Biochemist: The target is the GrdX protein from Eubacteriales, or possibly one domain of it. Its site combines a helical surface with neighbouring loops.

Target sequence: MFDLNKCILVTNNGRAASQYESSFGEIYLLTTYEEVLIKTRDLIYSHHKLLTHPQASSLKPNQTPYRSILLYSEGNRDNMDDIQLIEEAIGAFEKWSAVKRLPKYDEKILYDYQTIDLSMIENVIPKL

Starting minibinder: SESDGEKLIKYIRQLVKQGGLSAEEILEKLRKYAKENLEEESIGLVPTFGDQVEYMAKSAKEQ

Modelled complex:
């Protein structure tokens, strides 16, 4: 249904950016979880459509260091619902960041968090 | 390919294929698996699978 050339990946997972480099029309590789949310908000205000939920329903934002969000570059003329979703995700992130700090992870564990983030993307792509 | 994260992904796919388990049951089995079989530092990975389990279970029902 969706044209992958019009899909946008916003992620702080370097492995996801590398693996999907030629798959999507645009990829934003950022450094932090918060930067992923803020860039997603900027794109929504520019009328891009969320393809994935910006806040994990079963997972709090400070349980993993990585986040990947997919958007579509058109078809979001009335963006109020997506604005509400992204603002709620940012608010949740700010709330949980104030009360919980992620552990310092070694590179081996960070690799696994990246692998899990990638598997979430892999599950979504075939359903687009 | 033999990381603890990869082992978890393989196990969750097996549980989803078996069918008959709720997302909560799959996550509990995943937590027990991780505690018994993986490095202690890897136990924190289990909660990050919640969305995948829910998504995969929903997609399987919709076929």
């Amino acid at each position: 249904m969706f044209d992958l050339n019009k899909c946008i990946l916003v992620t702080n997972n370097g492995r996801a950016a590398s693996q999907y480099e030629s798959s999507f029309g645009e990829i934003y590789l950022l450094t932090t979880y918060e930067e992923v949310l803020i860039k997603t908000r900027d794109l929504i205000y520019s009328h891009h459509k969320l393809l994935t939920h910006p806040q994990a329903s079963s997972l709090k934002p400070n349980q993993t260091p990585y986040r990947s969000i997919l958007l579509y570059s058109e078809g979001n003329r009335d963006n109020m619902d997506d604005i509400q979703l992204i603002e709620e995700a940012i608010g949740a992130f700010e709330k949980w960041s104030a009360v919980k700090r992620l552990p310092k992870y070694d590179e081996k564990i960070l690799y696994d968090y990246q692998t899990i983030d990638l598997s979430m993307i892999e599950n979504v792509i075939p359903k687009l | 390919s033999e990381s603890d994260g990869e082992k978890l992904i393989k196990y969750i796919r097996q549980l989803v294929k078996q069918g008959g388990l709720s997302a909560e049951e799959i996550l509990e089995k995943l937590r027990k698996y991780a505690k018994e079989n993986l490095e202690e530092e890897s136990i924190g990975l289990v909660p990050t699978f919640g969305d995948q389990v829910e998504y995969m279970a929903k997609s399987a029902k919709e076929q």

Structural biologist: The binder's first and third helices meet that site. All structures and outcomes here are computed, not measured.

Biochemist: Which binds more strongly, the start or a binder with aspartate 4 to glutamate and glutamine 52 to leucine?

Structural biologist: Asp4 grazes target Asp112; Gln52 hydrogen-bonds to target Ser119, Asn123 and the Ile116 backbone. The start is predicted to bind far more strongly. The mutant has no reliable pose, plausibly because leucine cannot make those bonds, though neither mutation is isolated.

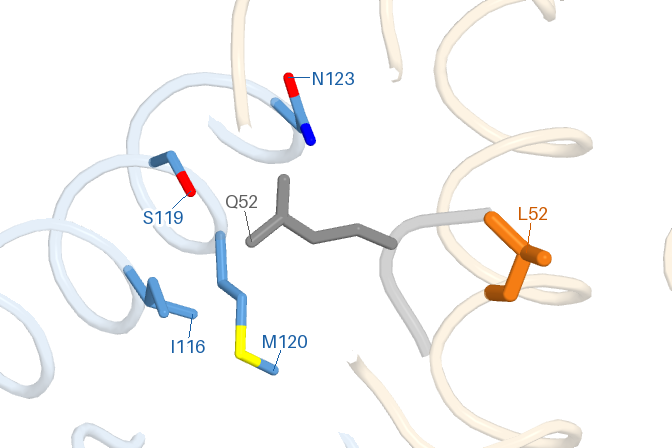
Glutamine 52 to leucine, old side chain gray and new orange, with target Ile116, Ser119, Met120 and Asn123 in blue. Throughout, dashed lines are the polar contacts of just the one model drawn; the text counts only contacts that most of the models share.

Biochemist: Would leucine 45 to tryptophan with threonine 48 to valine strengthen binding?

Structural biologist: Leu45 nestles against target Asp112, Tyr113 and Ile116, and Thr48 against Leu59 and Tyr113. No, predicted binding weakens greatly. No convincing arrangement emerges; tryptophan may be too bulky, but valine could contribute.

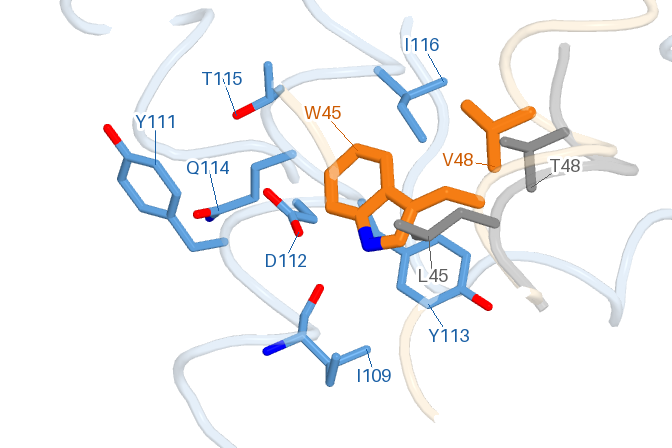
Leucine 45 to tryptophan and threonine 48 to valine, near target Asp112, Tyr113 and Ile116.

Biochemist: Glycine 5 to alanine with threonine 48 to alanine: beneficial, detrimental or neutral?

Structural biologist: Gly5's backbone hydrogen-bonds to target Asp112; Thr48 meets target Leu59 and Tyr113. Predicted beneficial, so this becomes the running best. Ala5 contacts target Asp112, Thr115 and Ile116, and Ala48 contacts Thr64, Tyr113 and Ile116. Binder Glu41 and Asp51 gain salt bridges to target Lys108 and Arg67, respectively. Together, the small, helix-favoring alanines may seat the binder better.

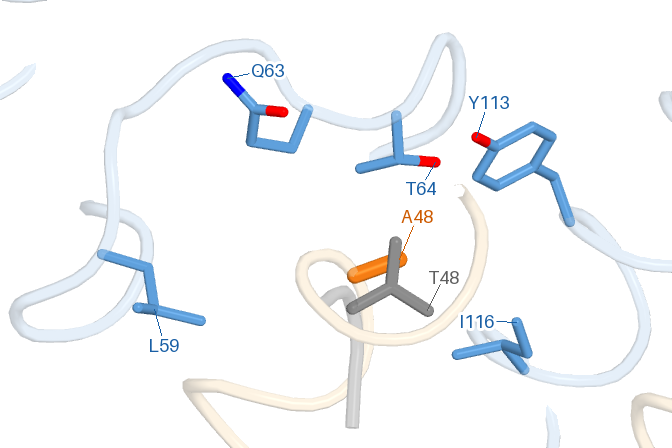
Threonine 48 to alanine, near target Leu59, Thr64, Tyr113 and Ile116.

Biochemist: Does glutamate 41 to glutamine with tyrosine 55 to arginine compromise binding?

Structural biologist: Glu41 contacts target Lys108 and Ile109; Tyr55 covers target Met120, Asn123, Val124 and Lys127. No, modelled binding matches the running best, which stays. Gln41 keeps only Ile109 and Arg55 only Val124, but a new hydrogen bond from binder Ser59 to Lys127 may compensate.

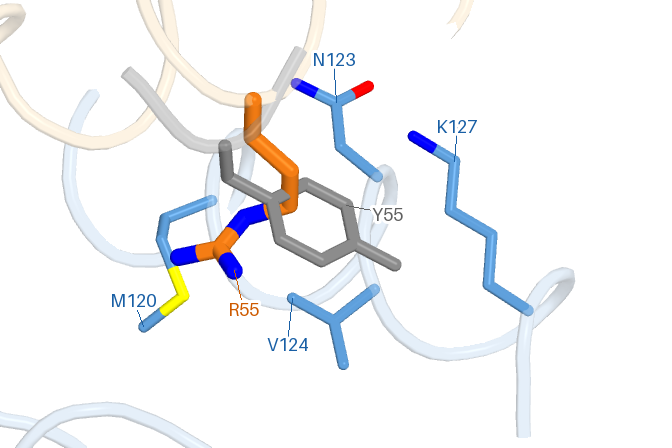
Tyrosine 55 to arginine, near target Met120, Asn123, Val124 and Lys127.

Biochemist: How does aspartate 4 to tyrosine compare in affinity?

Structural biologist: Asp4, in the first helix, now lacks a steady partner. Expected affinity is similar, so aspartate stays. Tyrosine only brushes target Lys108 and Asp112, suggesting a peripheral position.

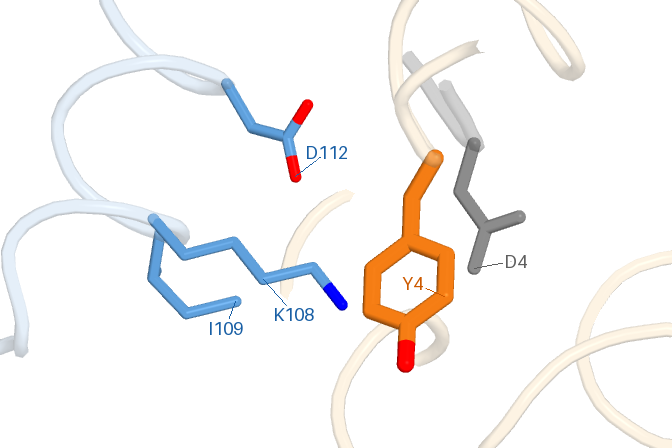
Aspartate 4 to tyrosine, near target Lys108 and Asp112.

Biochemist: Rank glutamate 54 to threonine against the running best.

Structural biologist: Glu54 touches target loop residue Ser57 and hydrogen-bonds to Ser58. The running best is predicted stronger. Threonine makes no lasting contact, probably being too short.

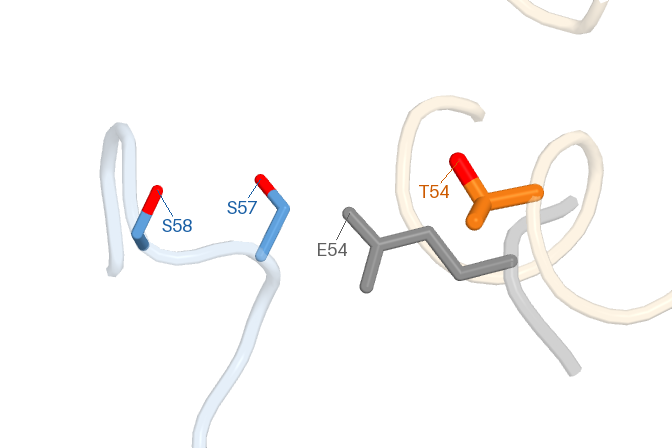
Glutamate 54 to threonine, near target Ser57 and Ser58.

Biochemist: Would leucine 45 to aspartate tighten binding?

Structural biologist: From the third helix, Leu45 rests on target Asp112, Tyr113 and Ile116. No, computed binding weakens sharply, with no dependable pose. Burying a negative charge beside Asp112 is probably costly.

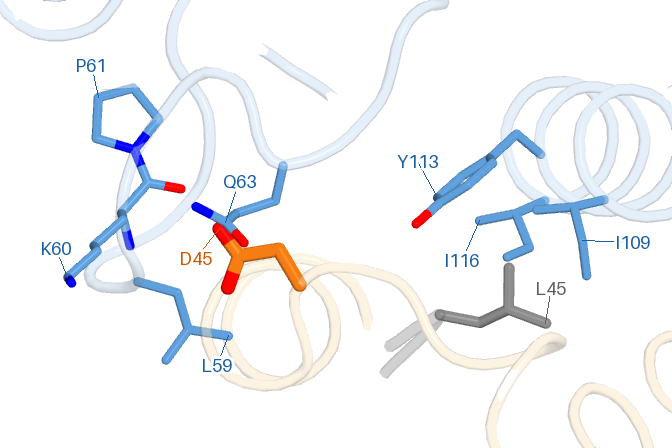
Leucine 45 to aspartate, near target Ile109, Tyr113 and Ile116.

Biochemist: How would you label isoleucine 9 to leucine with aspartate 51 to isoleucine?

Structural biologist: Ile9 touches target Ser119; Asp51 engages target Ala56, Arg67 and the Ser57 backbone. Strongly detrimental, as modelled. Leu9 keeps Ser119, while Ile51 lies against target Ser57 and Ser58. A branched side chain may fit this loop poorly, though Leu9 could share the blame.

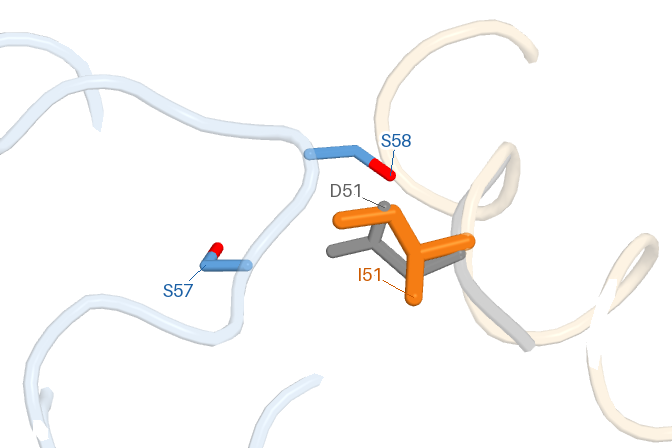
Aspartate 51 to isoleucine, near target Ser57 and Ser58.

Biochemist: Does glutamate 41 to aspartate hurt binding?

Structural biologist: Glu41 pairs with target Lys108 and leans on Ile109. No, predicted binding is comparable, and glutamate stays. Asp41 merely skims Ile109, so the salt bridge seems dispensable.

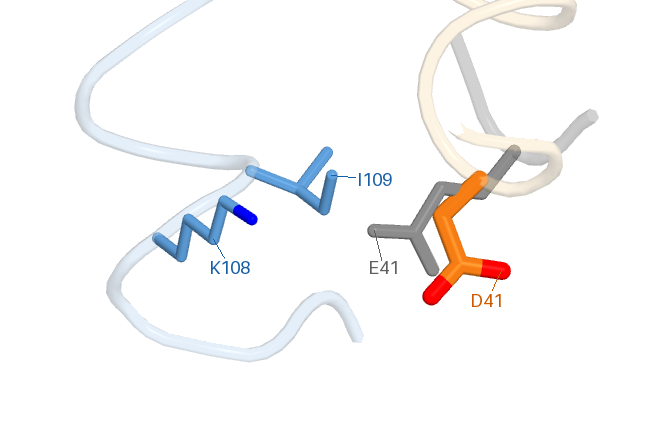
Glutamate 41 to aspartate, near target Lys108 and Ile109.

Biochemist: How does glutamine 52 to arginine compare?

Structural biologist: Gln52 hydrogen-bonds to target Ile116, Ser119 and Asn123 and touches Met120. Predicted affinity falls far short. The binder shifts, and Arg52 only grazes Ile116; arginine is probably too long for that polar network.

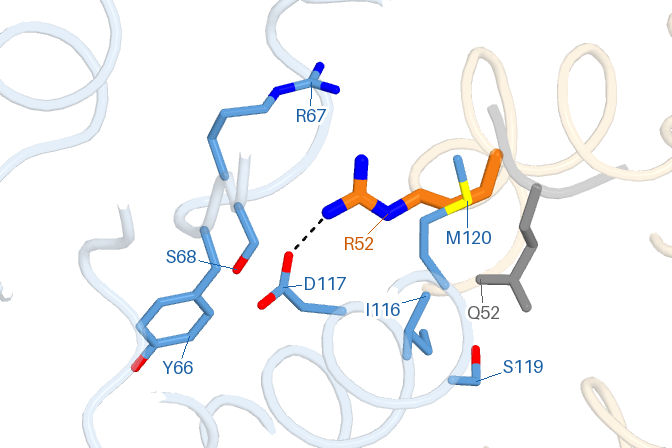
Glutamine 52 to arginine, near target Arg67, Ile116, Ser119 and Met120.

Biochemist: Which is stronger, the running best or isoleucine 9 to valine with leucine 45 to proline?

Structural biologist: Ile9 meets target Ser119; Leu45 meets target Asp112, Tyr113 and Ile116. Predictions favor the running best by far. The mutant cannot be placed reliably. Proline may distort the third helix here, although valine's share is unknown.

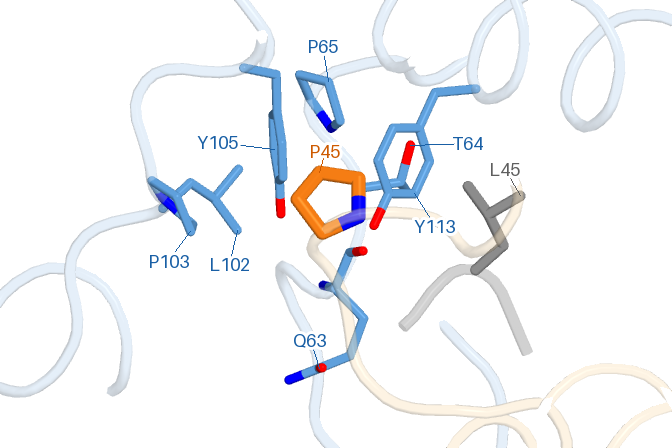
Leucine 45 to proline, near target Gln63, Tyr105 and Tyr113.

Biochemist: Would arginine 13 to tyrosine with glutamate 54 to asparagine strengthen binding?

Structural biologist: Arg13 brushes target Glu122; Glu54 holds target Ser57 and Ser58. No, binding is expected to weaken. Tyr13 hydrogen-bonds to target Asn123, binder Gln52 loses its bonds to Asn123 and Ile116, and Asn54 scarcely reaches the serines. Either disturbance could be responsible.

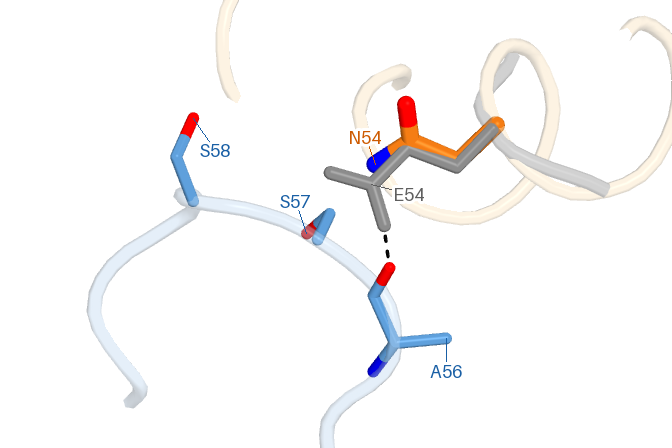
Glutamate 54 to asparagine, near target Ala56, Ser57 and Ser58.

Biochemist: Serine 3 to threonine with lysine 10 to alanine: beneficial, detrimental or neutral?

Structural biologist: Ser3, in a loop, grazes target Asp112; Lys10 has no steady partner. Predicted beneficial, and both mutations join the running best. Thr3 still grazes Asp112 and Ala10 gains no partner, so contacts don't explain the improvement.

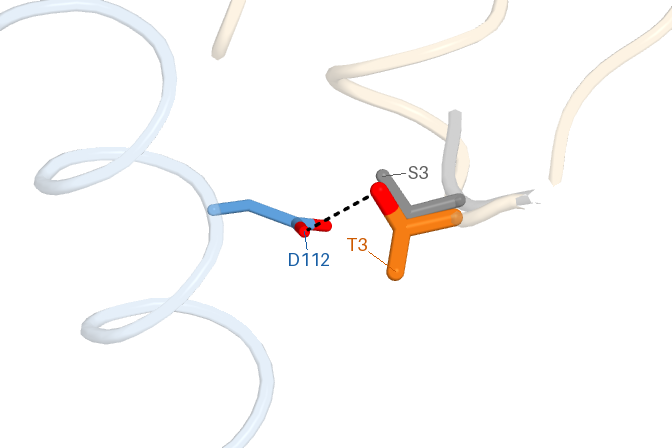
Serine 3 to threonine, near target Asp112.

Biochemist: Does serine 42 to valine with aspartate 51 to asparagine compromise binding?

Structural biologist: Ser42 skims target Asp112; Asp51 bonds to target Arg67 and the Ala56 backbone. Yes, severely in the prediction, leaving no trustworthy pose. Asparagine may sacrifice the salt bridge without adding packing, or valine may interfere.

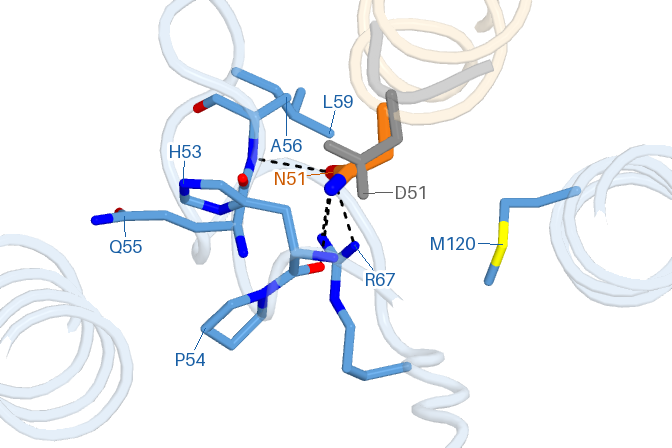
Aspartate 51 to asparagine, near target Ala56, Leu59 and Arg67.

Biochemist: How does glutamate 41 to tryptophan with leucine 45 to glutamate compare?

Structural biologist: Glu41 contacts target Lys108 and Ile109; Leu45 contacts target Asp112, Tyr113 and Ile116. Computed affinity falls far short, and the placement is uncertain. An acid at binder position 45 is again suspect, though tryptophan may contribute.

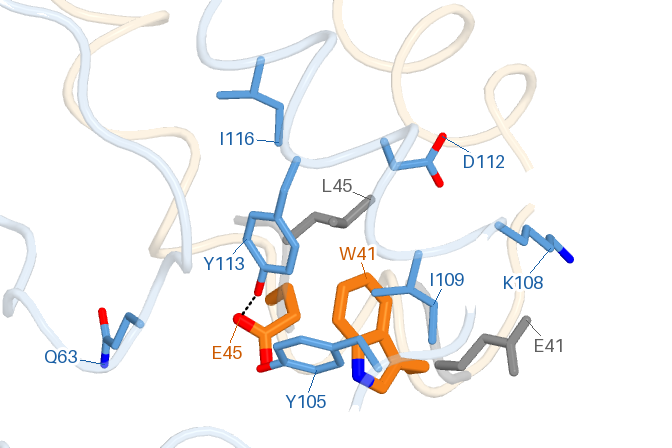
Glutamate 41 to tryptophan and leucine 45 to glutamate, near target Lys108, Ile109, Asp112 and Tyr113.

Biochemist: Rank aspartate 51 to proline against the running best.

Structural biologist: Asp51 holds target Ala56 and pairs with Arg67. The mutant is predicted stronger and becomes the running best. Pro51 fits against target Ala56 and Leu59, and binder Glu54 gains a hydrogen bond to the target's Ser57 backbone. This snug fit apparently outweighs the lost salt bridge.

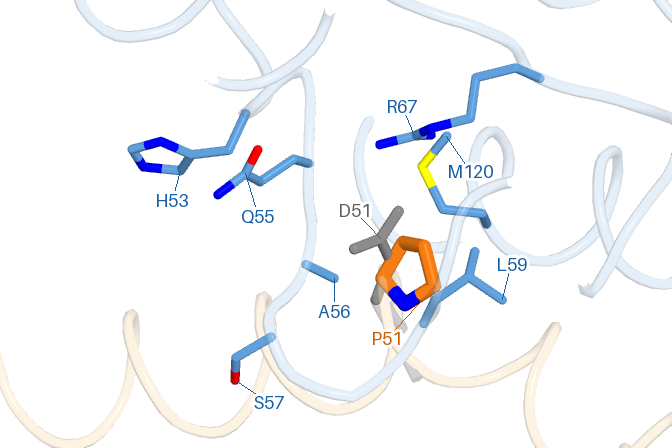
Aspartate 51 to proline, near target Ala56, Leu59 and Arg67.

Biochemist: Would leucine 45 to isoleucine strengthen binding?

Structural biologist: Leu45 still sits against target Asp112, Tyr113 and Ile116. No, modelled binding weakens. Ile45 keeps those partners, but binder Ala5 and Gln52 lose contacts with Ile116, and Pro51 loses target Leu59. Branching nearer the backbone may nudge the helices out of place.

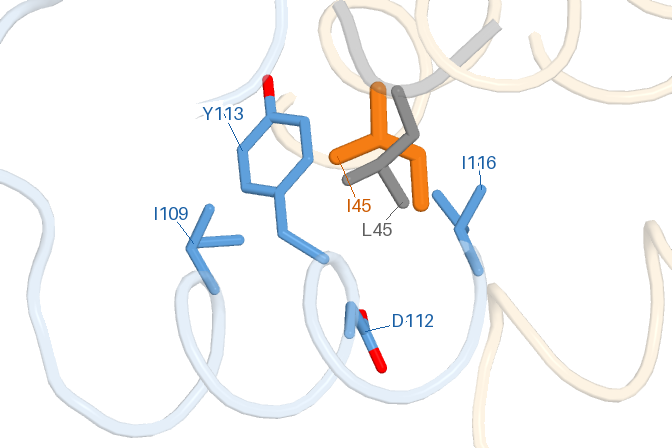
Leucine 45 to isoleucine, near target Asp112, Tyr113 and Ile116.

Biochemist: Which design is best overall?

Structural biologist: The one carrying Thr3, Ala5, Ala10, Ala48 and Pro51. It has a confidently modelled interface and is predicted to bind far better than the start.

Final sequence: SETDAEKLIAYIRQLVKQGGLSAEEILEKLRKYAKENLEEESIGLVPAFGPQVEYMAKSAKEQ

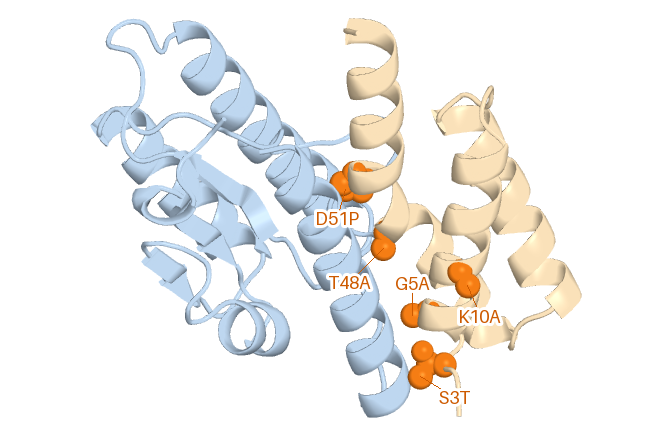
The final complex, target pale blue and binder pale orange, with side chains that differ from the start as orange spheres.

Biochemist: What does this target want from a binder?

Structural biologist: Predictions favor a third helix with Leu45 against target Tyr113 and Ile116, Gln52 hydrogen-bonding to target Ser119 and Asn123, and Glu54 reaching target Ser57 and Ser58. They also favor compact nonpolar residues: Pro51 against the target loop, and Ala5 with Ala48, tested only together, around target Ile116.

Binder positions 4, 41 and 55 appear to tolerate some change. The predictions argue against charge or altered shape at 45, replacing glutamine at 52, or shortening 54. Isoleucine and asparagine at 51 also look risky, though each appears only alongside another mutation.